Q: The target is an imm11 family protein from Marinomonas sp. 15G1-11: MCAVDVDNVYDFSKFFGQTYMVSQKFKDIVESIEPGVHDFIHFYLMDNMKNKIADYYFFSCKNIIDSINPNVGGLERRHVDLKEDCADYYYGARPADENNQVLFKEKLDGKACFYELHWKEEYIFITDEVYQKIQQAGLKPLRFGCKFKEQSMS

The starting minibinder is: MRFSDRRLSELSSEPMSLEEVFERLREILREAREAGDSPAYIAELEAILEYEDEIFEMFAEAAAALR

Predicted complex (target, then binder):
């Protein structure tokens, strides 16, 4: 699984909070895996001559999953003000450890994207299937922050 | 995130240009201030509007790259 870095403007960019701006191609990939799960609100870009040049969507991922293995990757619980967050704690990891976290595979099956319930940095995670489809479609530019490993729960 | 308490679909039932989205957000902010809506909601709208120029600059670069 990959956490997506949000400074890519063409196909995936952060708007504000947990809302992103995504291209039609990105939307089609997500919908091919999880049709009708996520919020997509259409908008479009125009040039100086008032011609439409691109269709885009405000995108909100609706999956919040408790998927991280708490016993690996140097994780420490950090409690937060509950009024501003959906969980009463988040894990913290050192920068050197940010690629060592492991997710439980069974929690991710059939998903395209999700937020990890206990990961405060608010990176959206995409599954390997989405990642491969992004690469095969040549979507540019996307910058991925890290890659998480998977394991079985048992 | 308090803006998510009002889904983005409340901006319009029809697709809008990005310029129209920000004009609608300014109207929503004005209405929220007049109604005495929560300070947190108002602050979130203000923060989005402060980001407007950066968003348009990012898309101008992307549009040039796409052509």
């Amino acid at each position: 699984m990959c956490a997506v870095d949000v400074d890519n403007v063409y196909d995936f960019s952060k708007f504000f909070g947990q809302t992103y701006m995504v291209s039609q191609k990105f939307k089609d990939i997500v919908e091919s895996i999880e049709p009708g799960v996520h919020d997509f609100i259409h908008f479009y870009l125009m040039d100086n001559m008032k011609n439409k040049i691109a269709d885009y969507y405000f995108f909100s991922c609706k999956n919040i999953i408790d998927s991280i293995n708490p016993n690996v990757g140097g994780l420490e619980r950090r409690h937060v003000d509950l009024k501003e967050d959906c969980a009463d704690y988040y894990y913290g990891a050192r920068p050197a450890d940010e690629n060592n976290q492991v997710l439980f595979k069974e929690k991710l099956d059939g998903k395209a994207c999700f937020y990890e319930l206990h990961w405060k940095e608010e990176y959206i995670f995409i599954t390997d299937e989405v990642y491969q489809k992004i690469q095969q479609a040549g979507l540019k530019p996307l910058r991925f922050g890290c890659k998480f490993k998977e394991q079985s729960m048992s | 995130m308090r803006f998510s308490d009002r889904r983005l679909s409340e901006l319009s039932s029809e697709p809008m240009s990005l310029e129209e989205v920000f004009e609608r957000l300014r109207e929503i902010l004005r209405e929220a201030r007049e109604a005495g809506d929560s300070p947190a909601y108002i602050a979130e709208l203000e923060a989005i509007l402060e980001y407007e120029d950066e968003i348009f600059e990012m898309f101008a670069e992307a549009a040039a790259a796409l052509r």

A: All structures and binding effects here are model predictions, so experiments might show something different.

Q: The first step is p.Phe59Tyr in the binder's helix 3, where Phe59 rests against target Val9, Met21, Leu45 and Tyr56. Does the variant gain or lose affinity compared with its parent, the starting design?

A: It loses predicted affinity, so the parent stays. Tyr59 keeps only Met21 and Leu45; its hydroxyl probably suits this hydrophobic patch poorly.

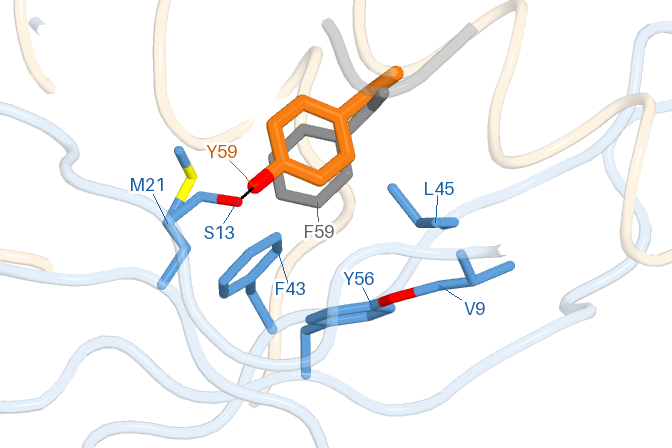
Binder p.Phe59Tyr is shown with the old side chain gray, the new one orange and target residues, including Val9, Met21, Leu45 and Tyr56, blue. Throughout, dashed lines are the polar contacts of just the one model drawn; a bond that most other predictions lack is treated as absent in the text.

Q: Ser4 in helix 1 and Ala65 in helix 3 make no lasting target contact. What do p.Ser4Gln and p.Ala65Glu do to binding?

A: They strengthen predicted binding, and this becomes the parent. Gln4 hydrogen-bonds to target Gln18, Thr19 and Ser60, and Glu65 to Tyr10. Binder Arg2 also gains bonds to target Ser60 and the Cys61 backbone. Longer polar side chains seem to reach new partners, though neither mutation can be credited alone.

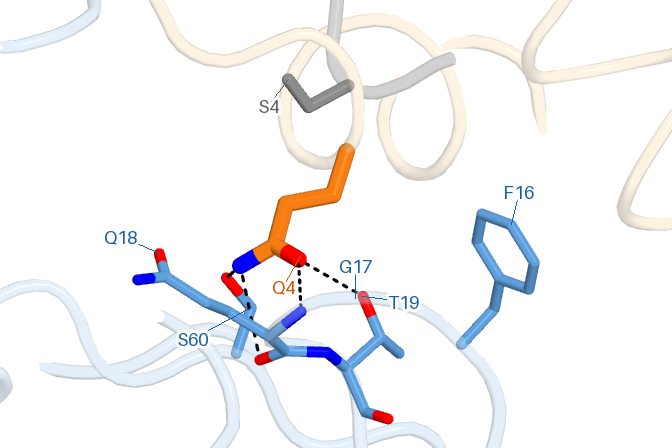
Binder p.Ser4Gln appears beside target Gln18, Thr19 and Ser60.

Q: That loop residue, Arg2, hydrogen-bonds to target Gln18, Ser60 and Cys61, near the similarly charged Lys62. Does p.Arg2Lys gain or lose affinity?

A: It loses modelled affinity and is dropped. Lys2 only grazes target Glu84 and Asp85, perhaps because one amine cannot reproduce arginine's spread of hydrogen bonds.

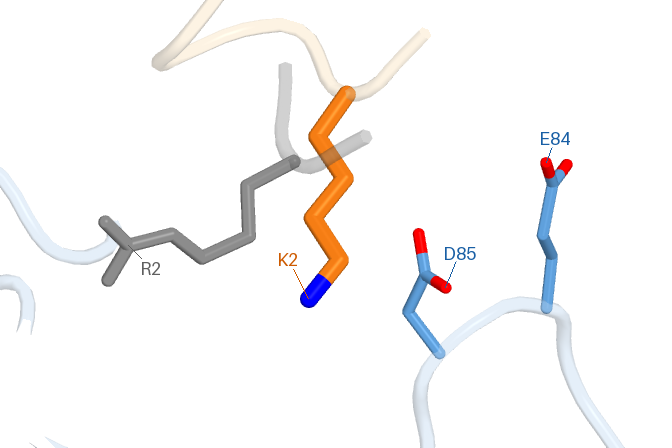
Binder p.Arg2Lys appears near target Glu84 and Asp85, with the old binder overlaid on the new pose.

Q: Leu8 in helix 1 contacts target Ile41 and Phe58; Leu25 in helix 2 brushes Phe15. Suppose p.Leu8Phe and p.Leu25Ser are introduced. What happens?

A: Little change is predicted, and the parent stays. Phe8 adds target Thr19, Asp39, Phe59 and Ser60, while Ser25 has no stable contact. The effects may cancel, or both be small.

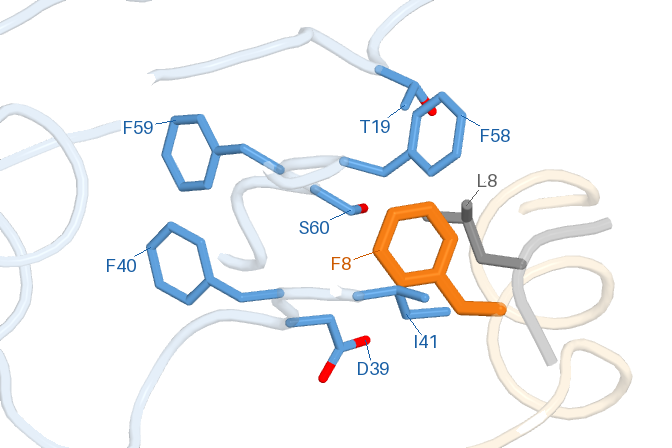
Binder p.Leu8Phe is shown among target Thr19, Asp39, Ile41 and Phe58.

Q: Leu18 in helix 2 lies against target Phe43 and Leu45 and bonds backbone to backbone with Tyr44. The binder's terminal Arg67 has no regular partner. Is p.Leu18Ala with p.Arg67Lys neutral?

A: No, it is predicted to be very detrimental and is discarded. No reliable bound arrangement emerges. Losing leucine's hydrophobic bulk is a plausible but unisolated cause.

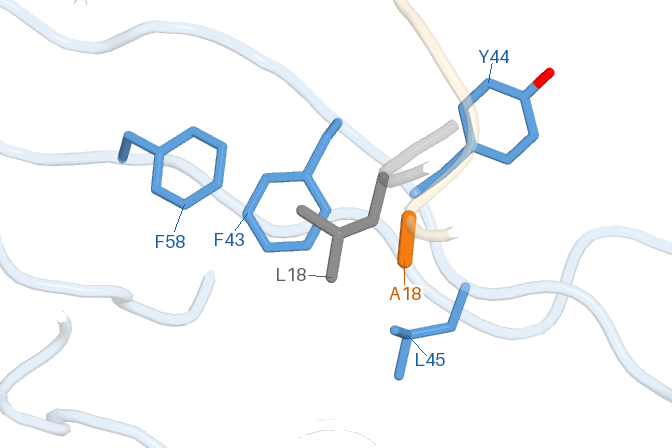
Binder p.Leu18Ala is shown with target Phe43, Tyr44 and Leu45.

Q: Ala63 in helix 3 has no consistent target contact. Does p.Ala63Glu make a better binder?

A: No, predicted binding is about the same, and it is not kept. Glu63 meets target Ile53 but approaches the negative Asp47, so repulsion may offset the packing.

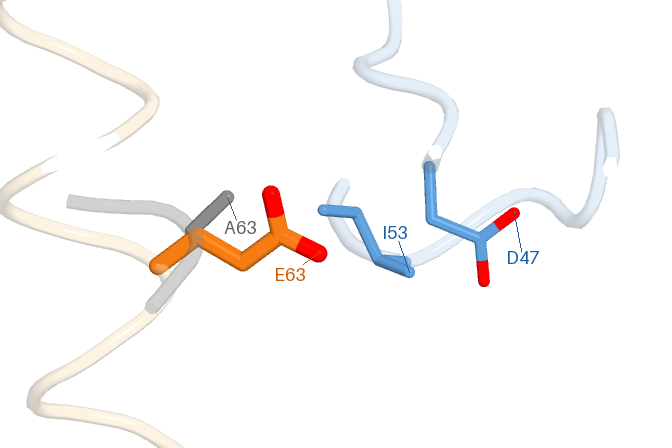
Binder p.Ala63Glu appears beside target Asp47 and Ile53.

Q: Met58 in helix 3 touches target Ser13. Does p.Met58Arg gain or lose affinity relative to the parent?

A: It loses computed affinity, so methionine stays. Arg58 merely skims target Lys14 and Met21, and binder Arg2 and Gln4 lose bonds to target Gln18. A positive charge near Lys14 may be unwelcome.

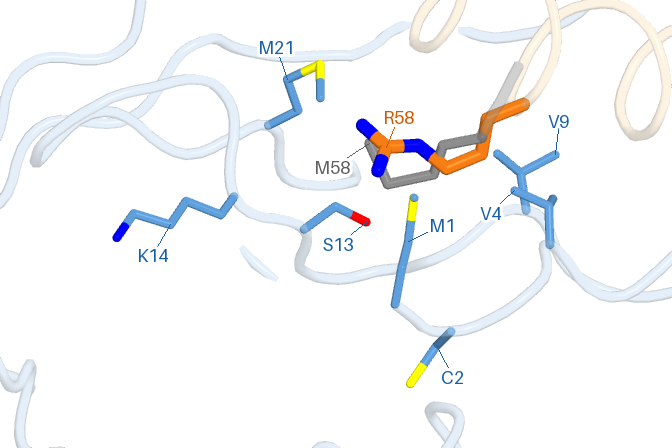
Binder p.Met58Arg is shown with target Ser13, Lys14 and Met21.

Q: Glu65 in helix 3 hydrogen-bonds to target Tyr10. What does p.Glu65Asp do to binding?

A: It weakens predicted binding and is dropped. Asp65 still bonds to Tyr10 and also leans on it, but binder Arg2 and Gln4 lose bonds to target Ser60 and Gln18, respectively. Reaching Tyr10 with a shorter side chain may strain contacts elsewhere.

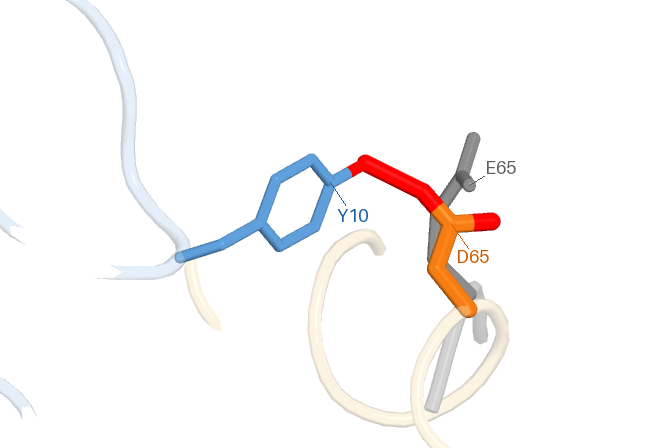
Binder p.Glu65Asp appears beside target Tyr10.

Q: Binder Leu18 contacts target Phe43, Tyr44 and Leu45, while Ile48 in helix 3 sits against target Phe15 and Phe16. Does p.Leu18Tyr with p.Ile48Phe gain or lose affinity?

A: It loses a great deal of predicted affinity, and the parent stands. Both rings retain those partners, but the binder shifts, making new contacts while Arg2 loses its hydrogen bonds. Extra bulk at either site may force the move.

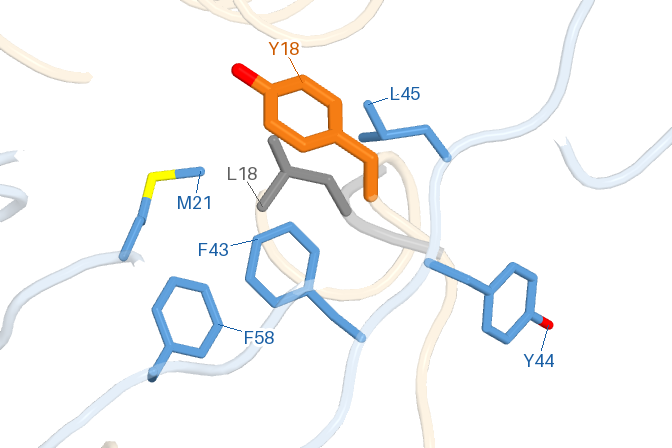
Binder p.Leu18Tyr is shown among target Met21, Phe43, Tyr44 and Leu45.

Q: Loop residue Pro15 rests on target His42 and Tyr44. In helix 3, Ala62 touches target Val9 and Tyr10, and Glu65 bonds to Tyr10. What would happen with p.Pro15Phe, p.Ala62Glu and p.Glu65Thr?

A: Binding is expected to weaken sharply, so none is kept. There is no dependable modelled complex to explain why, though crowding at 15 or 62 is conceivable.

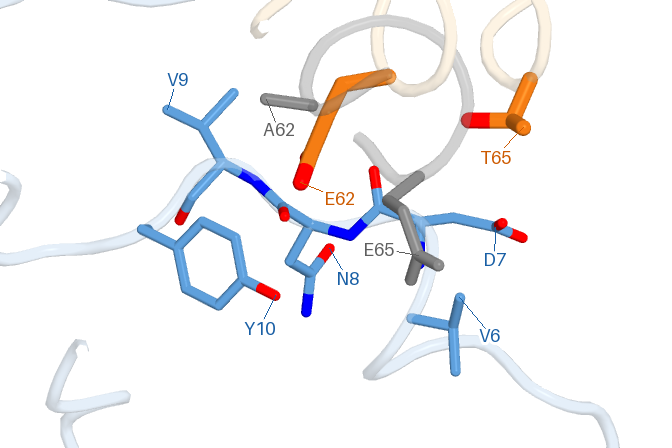
Binder p.Ala62Glu and p.Glu65Thr appear with target Asp7, Val9 and Tyr10.

Q: Phe22 in helix 2 lies against target Phe15. Is p.Phe22Leu neutral?

A: No, the prediction is detrimental, and phenylalanine stays. Leu22 has no lasting contact, and binder Ile55 and Met58 lose target Met21 and Ser13, respectively. The ring probably supplies reach that leucine lacks.

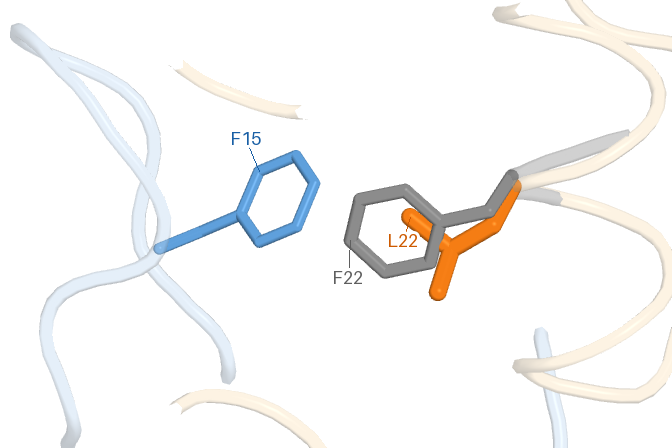
Binder p.Phe22Leu is shown with target Phe15.

Q: Binder Leu18 meets target Phe43, Tyr44 and Leu45, Ile48 meets Phe15 and Phe16, and Glu65 bonds to Tyr10. Do p.Leu18Met, p.Ile48Val and p.Glu65Asp make a better binder?

A: No, a far worse one by prediction, so the parent remains. Met18 and Val48 keep their partners, while Asp65 loses Tyr10 and just brushes target Val4. Aspartate is unfavorable alone, and altered hydrophobic fit may add to the cost.

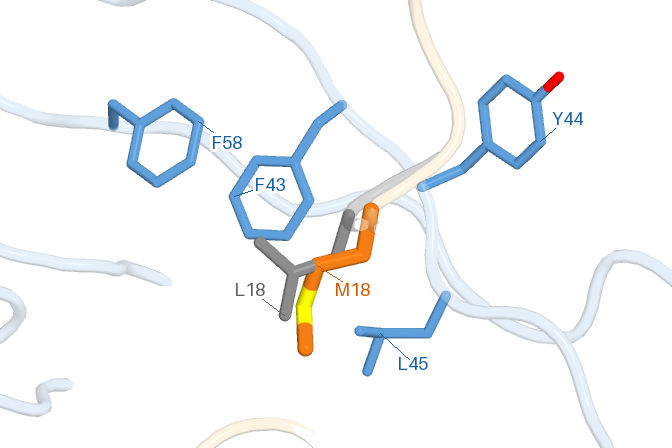
Binder p.Leu18Met appears beside target Phe43, Tyr44 and Leu45.

Q: In helix 3, Glu65 bonds to target Tyr10 and Leu66 leans on it. Does p.Glu65Gln with p.Leu66Gln gain or lose affinity against the parent?

A: Neither; predicted affinity is conserved, and the parent stays. Gln65 keeps the Tyr10 bond, while Gln66 bonds to target Asn8's backbone. Length may matter more than charge at 65.

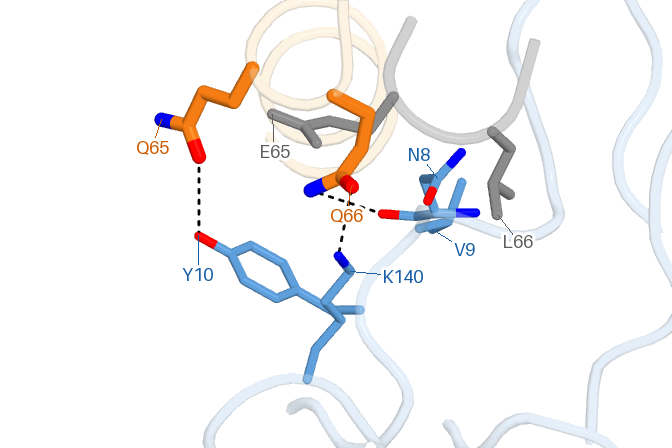
Binder p.Glu65Gln and p.Leu66Gln appear near target Asn8 and Tyr10, with the old binder overlaid on the new pose.

Q: In the binder's loops, Met1 grazes target Asp85 and Ser13 has no stable contact. Ile55 in helix 3 touches target Phe15 and Met21. What do p.Met1Ser, p.Ser13Gly and p.Ile55Thr do?

A: They strengthen modelled binding, and all three enter the parent. Ser1 and Gly13 have no regular partners, Thr55 keeps only Met21, and Arg2 loses its bonds to target Ser60 and Cys61. Arg2 also leaves target Lys62, possibly easing repulsion, but the contacts do not clearly explain the gain.

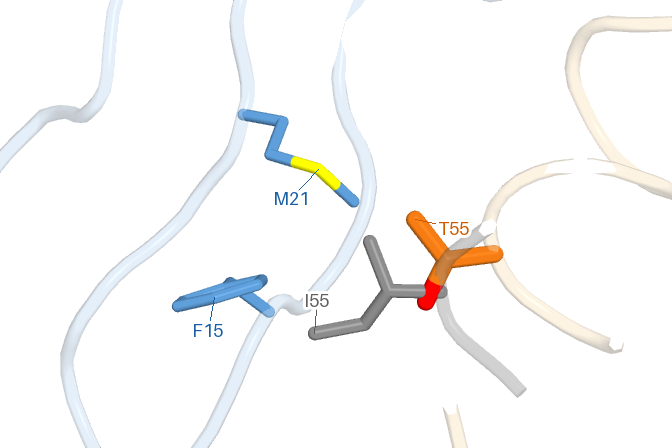
Binder p.Ile55Thr is shown with target Phe15 and Met21.

Q: Leu11 in helix 1 rests against target Phe58. Does p.Leu11Val gain or lose affinity?

A: It loses predicted affinity heavily and is discarded. Val11 makes no lasting contact, the binder shifts, and Gln4 loses its bonds to the target's Gln18 and Thr19 backbone. Valine is probably too short, and it favors helices less.

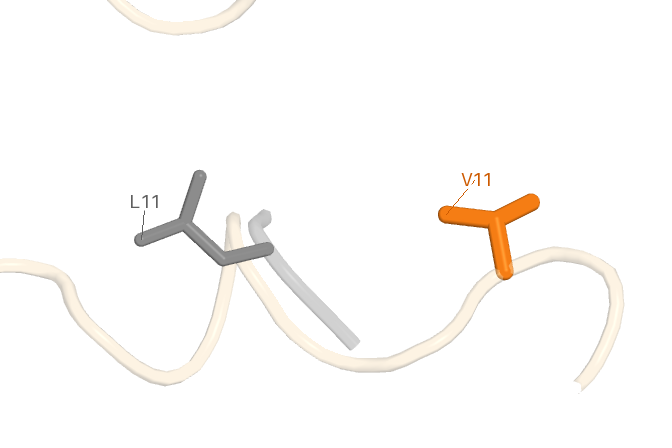
Binder p.Leu11Val is shown with the old binder overlaid on the new pose and no target residue drawn.

Q: Arg7 in helix 1 lightly touches target Phe16 and Thr19. Suppose the next step introduces p.Arg7Ile. What happens?

A: Binding is predicted to improve, making this the parent. Ile7 settles against Phe16. Binder Gln4 also gains Phe16 as Ala47 loses it, and Leu8 gains Thr19. A compact hydrophobic side chain likely suits that ring better.

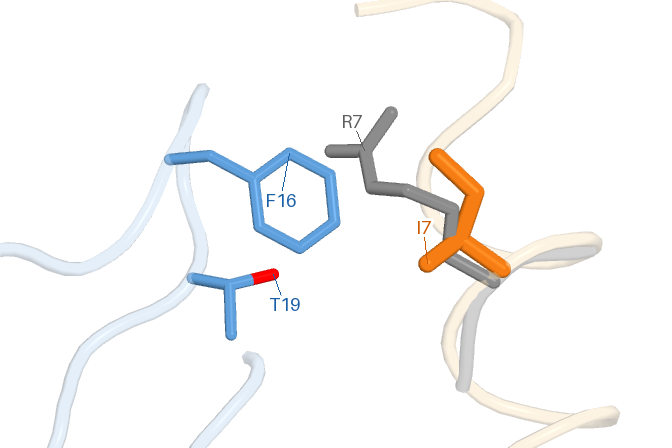
Binder p.Arg7Ile appears beside target Phe16 and Thr19.

Q: Loop residue Ser17 contacts target Tyr44 and Met46. Is p.Ser17Pro neutral?

A: Yes, it is predicted to be neutral, and serine stays. Pro17 keeps both contacts, suggesting that the loop accommodates its ring.

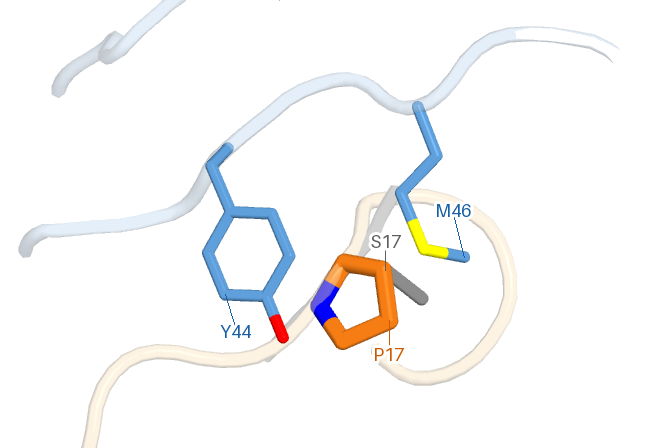
Binder p.Ser17Pro is shown with target Tyr44 and Met46.

Q: Which design is best overall?

A: The one carrying p.Met1Ser, p.Ser4Gln, p.Arg7Ile, p.Ser13Gly, p.Ile55Thr and p.Ala65Glu, predicted to bind far better than the start: SRFQDRILSELSGEPMSLEEVFERLREILREAREAGDSPAYIAELEAILEYEDETFEMFAEAAAELR

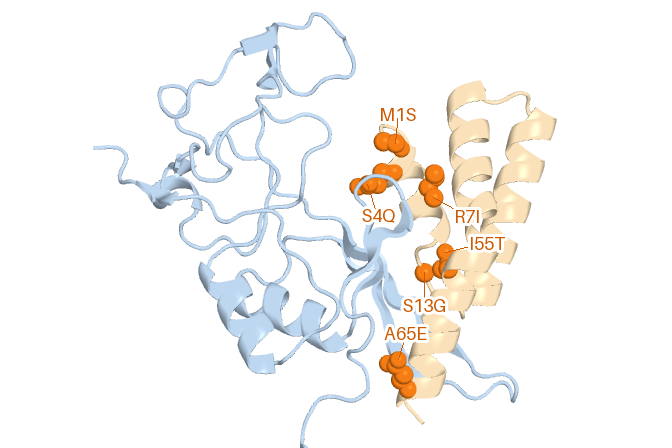
The final complex shows the target pale blue, the binder pale orange and side chains changed from the start as orange spheres.

Q: What does this target want from a binder?

A: The predictions favor closely fitted hydrophobic side chains against the target's strands: binder Ile7 on Phe16, Leu11 on Phe58, Phe22 on Phe15, and Phe59 on Met21, Leu45 and Tyr56. They also favor keeping Leu18 on Phe43 and Leu45, Ile48 on Phe15 and Phe16, and the binder's Pro15 and Ala62, though that evidence comes from combined mutations.

Around this core they favor long polar side chains: Gln4 bonding to target Gln18, Thr19 and Ser60, and Arg2, which ends in a salt bridge with target Glu84. Glutamate or glutamine suits position 65, although its Tyr10 bond is not among the final design's steady contacts. They disfavor shortening Leu11, Phe22 or Glu65, adding a hydroxyl at 59, and placing lysine at 2 or arginine at 58.